The target is a bacterial pyruvate synthase, possibly a single domain of it: MGKSQQEEAKAVECGYWHLWRYNPALEAEGKNPFTLDSKEPQWDKFDEFLKGEVRFASVLKSFPDQAAELFEAAKANAQWRYNNYRRLARQQWGVDPDAASAE

The starting design is an 84-residue minibinder: GSSSDREERVERAFQFIFQQYLEELENSDDEELKKEVEEIAKEALDDLIERASSSEDDSEFDLIISKSVDRVAQEIELLLFLHQ

The binder's helix 1 lies against target W20, Y22, P24, F34, W80 and L88. Its helix 3 runs from the target's Y16–L19 loop and W20, past R81 and Y85, to E69, L70 and A73. All structures and binding effects here are computed, not measured, and may be mistaken. Each design is compared with the parent sequence, the best one so far.

Imagine a design that differs from the starting sequence only by V72A/F81K. How would its modelled affinity compare?

Prediction: Higher, and both substitutions are kept. Binder K81 lies against target E69, L70 and A73, as the phenylalanine did, and adds a salt bridge to E69. That pairing may help, though V72A could also contribute despite making no steady target contact.

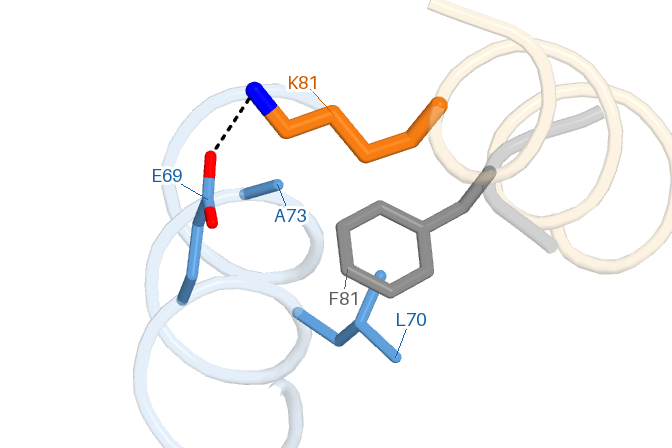
F81K beside target E69, L70 and A73, with the old side chain gray, the new one orange and target residues blue. These views use one predicted model apiece and draw its polar contacts as dashes; the text counts only contacts that most of the models share.

Is E24Q/I64R/D70E positive, negative or null for predicted affinity?

Prediction: Positive, and all three carry forward. Like the aspartate, binder E70 forms a salt bridge to target R81 and hydrogen bonds to Y85 and the H18 backbone. It adds a hydrogen bond to target W20, so its longer reach may suit this pocket. Binder positions 24 and 64 make no steady contact, but their share is untested.

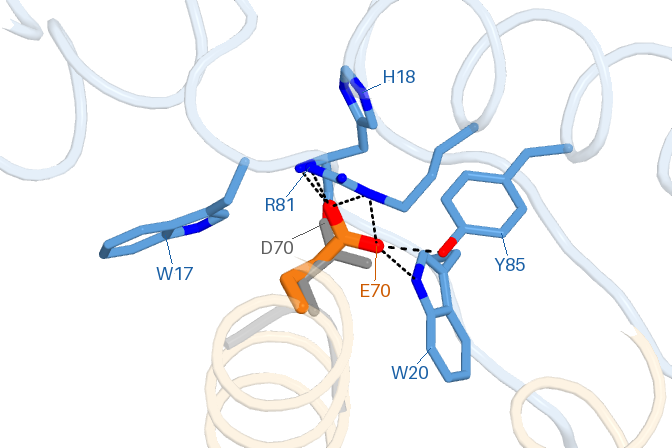
D70E among target W17, H18, W20, R81 and Y85.

Does S66V/Q74D/L82K weaken or strengthen the binder's predicted grip?

Prediction: It weakens it, and the parent sequence stays. The binder shifts, moving its residue 66 from target W20 to P24. The shorter D74 loses glutamine's hydrogen bond to the target Y16 backbone, while K82 gives up leucine's hydrophobic contacts with target F63 and L70. Any of these could be responsible.

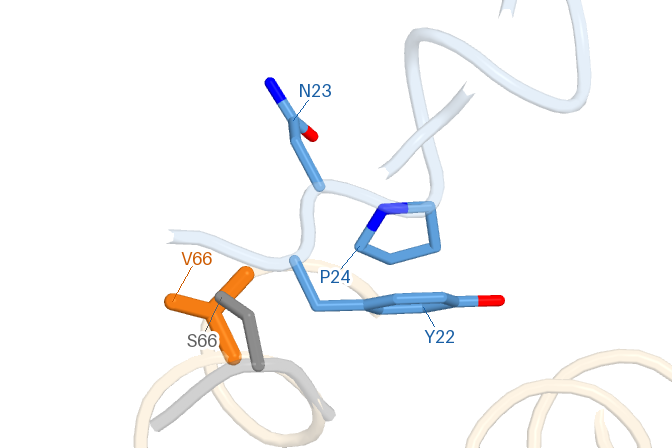
S66V near target Y22, N23 and P24, with the old binder laid onto the new pose.

How would modelled affinity compare if only F16L/E70P were changed?

Prediction: Much lower, so both are dropped. The binder cannot be placed reliably, leaving no new contacts to read. Previously, its F16 touched target F34 and L88, and its E70 bonded to H18, W20, R81 and Y85. Proline cannot replace those side-chain bonds and tends to disrupt helices, making it the likelier cause.

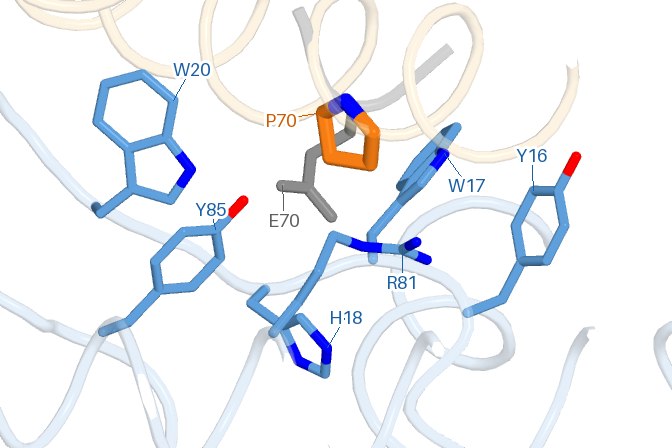
E70P with target Y16, W17, H18, W20, R81 and Y85.

Would you rate Q20M/L78I positive, negative or null for predicted affinity?

Prediction: Positive, giving a new parent sequence. Binder M20 keeps glutamine's contact with target W80 and also rests against N84. Residue 78 trades target L70 for F56 while keeping V59. Better nonpolar fit at either site may explain the gain, which comes even though binder K81 loses its salt bridge to target E69.

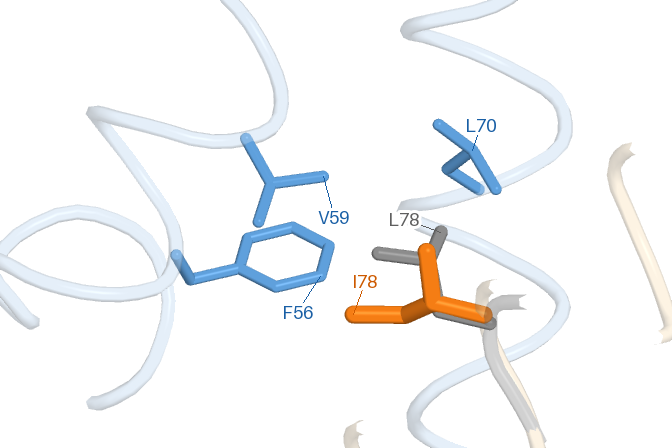
L78I beside target F56, V59 and L70.

Is the predicted grip weaker or stronger with F16L/E77Q?

Prediction: Weaker, and neither is retained. Binder L16 still reaches target F34 and L88 and adds Y22. Neutral Q77 stays against target N77 but loses the salt bridge to R81. The missing charge is a plausible cause, although leucine's effect is not separated from it.

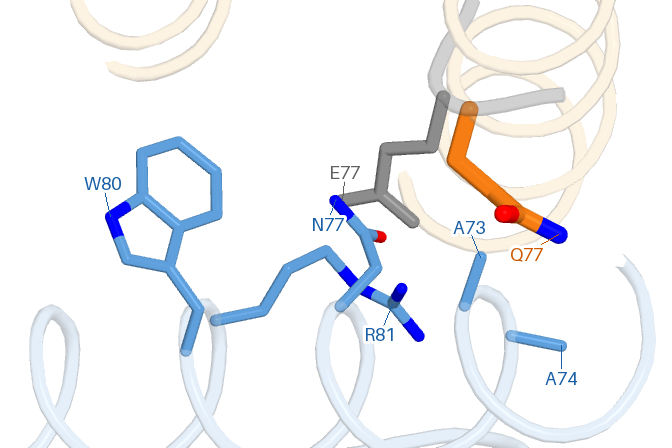
E77Q with target A73, A74, N77, W80 and R81.

Suppose the parent sequence acquires R12E/M20H/L82A. What happens to its modelled affinity?

Prediction: It falls sharply, and the design is set aside. Reversing the charge at binder position 12 removes a salt bridge to target E27 and may introduce repulsion. Binder H20 keeps target W80 but loses N84, and the small A82 keeps F63 and L70 but loses Q66. These losses may add up.

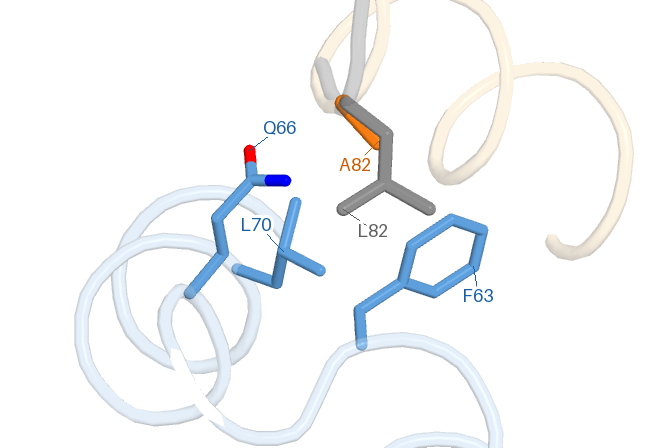
L82A beside target F63, Q66 and L70.

Is the expected effect of R9D/A13G on affinity positive, negative or null?

Prediction: Strongly negative, so the parent sequence stands. Binder residue 9 still touches target P24, so its contacts explain little. Alanine 13 sat against target W20, whereas glycine only grazes W20 and Y22. Losing the methyl group may loosen both that fit and helix 1 itself.

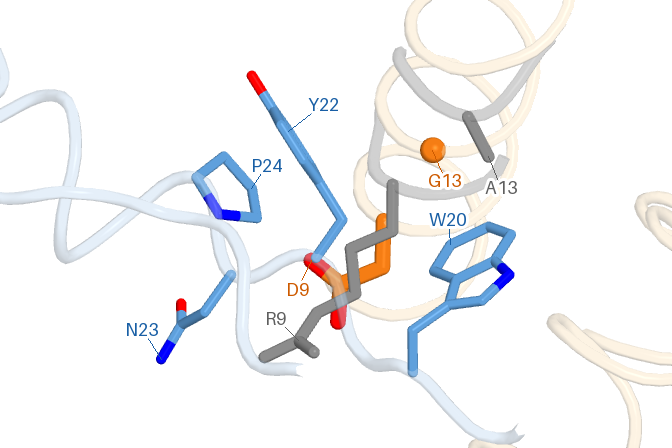
R9D/A13G near target W20, Y22, N23 and P24.

Would R9V/E77P loosen or tighten the modelled hold on the target?

Prediction: It loosens it greatly, and both are discarded. Binder V9 preserves the contact with target P24. P77 lies against target A73, A74 and N77 but cannot form glutamate's salt bridge to R81. As with E77Q, the lost charge may matter, and proline probably also strains helix 3.

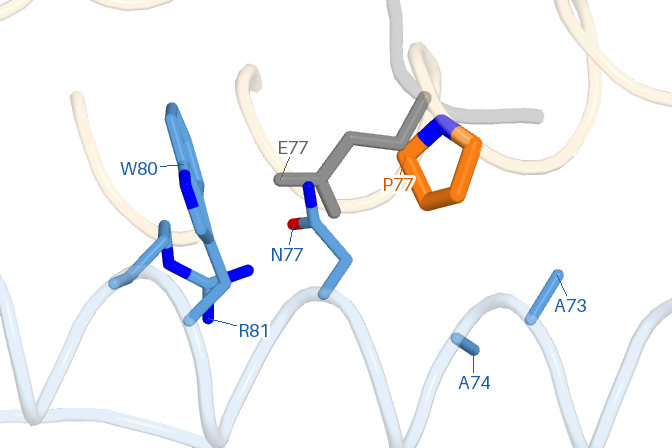
E77P with target A73, A74, N77, W80 and R81.

Consider a design differing only by K67F/Q74F. Where does its computed affinity stand?

Prediction: Below that of the parent sequence, which stays. Binder F67 keeps target W17 but loses the salt bridge to target E8. F74 touches target Y16, L50, F56 and A74, but lacks glutamine's hydrogen bonds to Y16. The added nonpolar contact apparently does not repay the lost polar bonds.

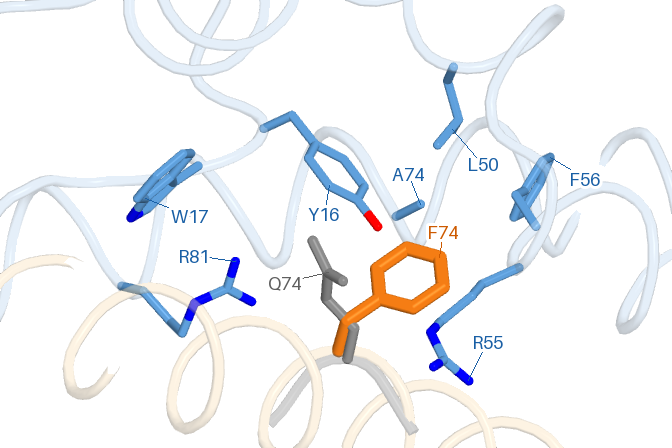
Q74F among target Y16, W17, L50, R55, F56, A74 and R81.

How does R9Q/F16M/L63R rate for predicted affinity: positive, negative or null?

Prediction: Positive, and all three join the parent sequence. Binder Q9 keeps target P24 and gains a hydrogen bond to the Y22 backbone. Flexible M16 adds target Y22 to F34 and L88. Binder R63 stays against target L19 and gains a salt bridge to E8. Each could help, and together they outweigh the loss of binder E70's hydrogen bond to target W20.

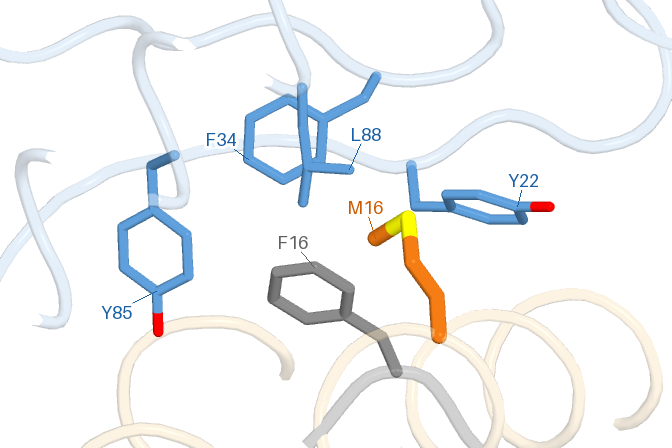
F16M beside target Y22, F34, Y85 and L88.

Does Y21I/R63W strengthen or weaken the expected grip?

Prediction: It weakens it, so neither is kept. Binder Y21 rested against target W80, which isoleucine hardly reaches. W63 touches target E8, W17 and L19 but cannot form arginine's salt bridge to E8. Either the lost aromatic contact or the lost charge could account for this.

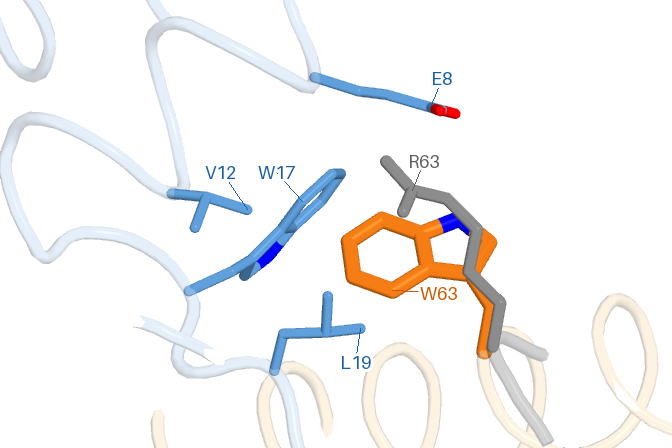
R63W with target E8, V12, W17 and L19.

Picture the parent sequence with R12K/Q24N. How would its modelled affinity compare?

Prediction: Roughly unchanged, and the pair is not adopted. Binder K12 reproduces arginine's contact with target Y22 and salt bridge to E27, suggesting that either positive side chain serves. Binder residue 24 only brushes target W80, before and after.

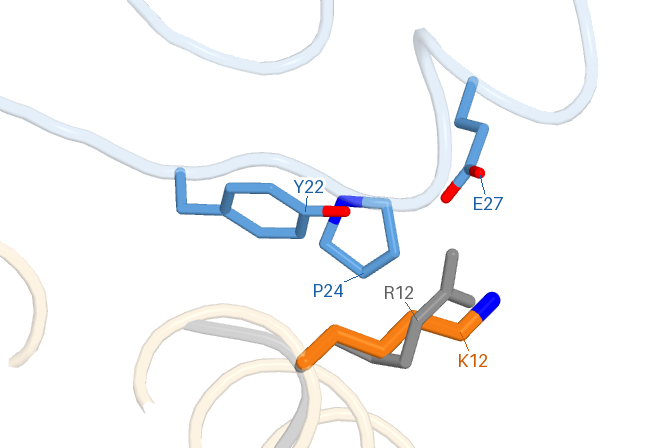
R12K beside target Y22, P24 and E27.

Would I78Y/K81W be positive, negative or null for computed affinity?

Prediction: Strongly negative, leaving the parent sequence in place. The binder adopts a different pose. Y78 has no steady target contact, where isoleucine met F56 and V59. Binder residue 81 leaves target L70 and A73 for Y16, R55 and F56. The two large rings may not fit the original arrangement.

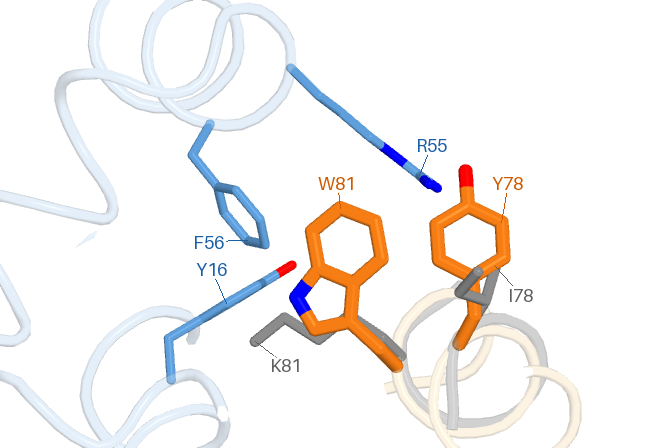
I78Y/K81W with target Y16, R55 and F56, the old binder laid onto the new pose.

Does the predicted grip tighten or loosen with E70Y/K81Y?

Prediction: It loosens greatly, and the design is dropped. Binder Y70 touches target Y16 and W17 but loses glutamate's bonds to H18, R81 and Y85. Y81 keeps target L70 and A73 and adds a hydrogen bond to E69, so position 70 seems the likelier source of the loss.

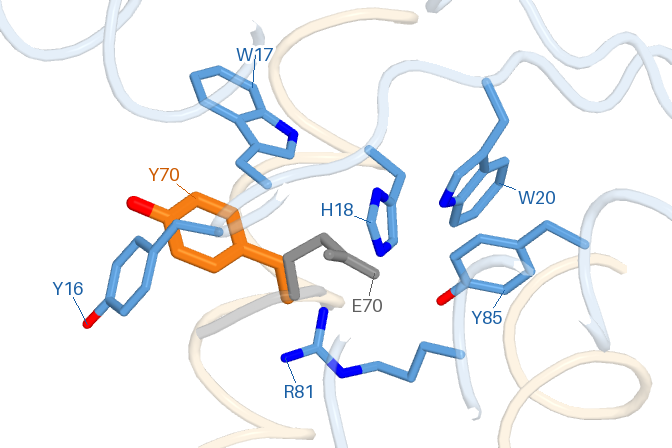
E70Y with target Y16, W17, H18, W20, R81 and Y85.

If the binder differs from the parent sequence only by E8A/M16Y, how does its modelled affinity compare?

Prediction: About the same, so the parent sequence remains. Binder E8 only skimmed target P24, and alanine makes no steady contact. Binder Y16 keeps methionine's contacts with target Y22, F34 and L88, reaches W93 and hydrogen bonds to Q91. The contacts do not explain why these additions bring no net gain.

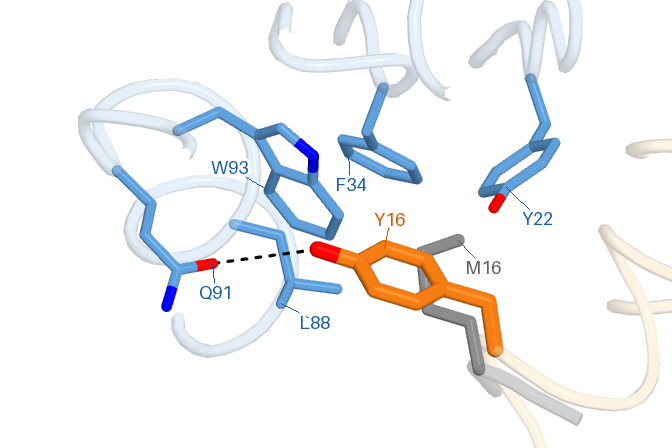
M16Y among target Y22, F34, L88, Q91 and W93.

The best design carries R9Q/F16M/Q20M/E24Q/L63R/I64R/D70E/V72A/L78I/F81K. It has a confidently modelled interface and is predicted to bind far better than the start: GSSSDREEQVERAFQMIFQMYLEQLENSDDEELKKEVEEIAKEALDDLIERASSSEDDSEFDRRISKSVERAAQEIEILLKLHQ

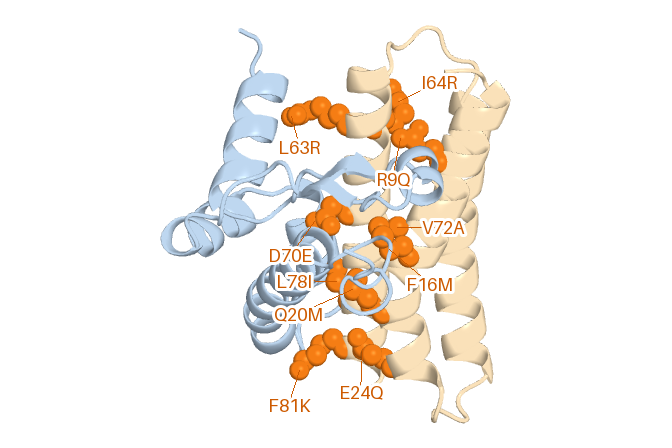
The final complex, with the target pale blue, the binder pale orange and side chains that differ from the start as orange spheres.

Since the substitutions come in groups, preferences at single positions are inferences. On binder helix 3, the predictions favor glutamate at 70 for target H18, R81 and Y85, another at 77 for R81, and glutamine at 74 for target Y16. Positive side chains at 63 and 67 suit target E8. Medium-sized hydrophobic residues suit 78 and 82, with isoleucine against target F56 and V59 and leucine against F63 and L70. Lysine serves at 81, beside target L70 and A73.

On binder helix 1, they favor glutamine at 9 for the target Y22 backbone, arginine or lysine at 12 for E27, and alanine at 13 against W20. Methionine or tyrosine at 16 covers target Y22, F34 and L88, while methionine at 20 and tyrosine at 21 meet W80. The predictions argue against proline or glycine within these helices, removing or reversing the charges that face target E8, E27 and R81, replacing polar bonds with aromatic bulk, and placing large rings at binder positions 78 and 81 together.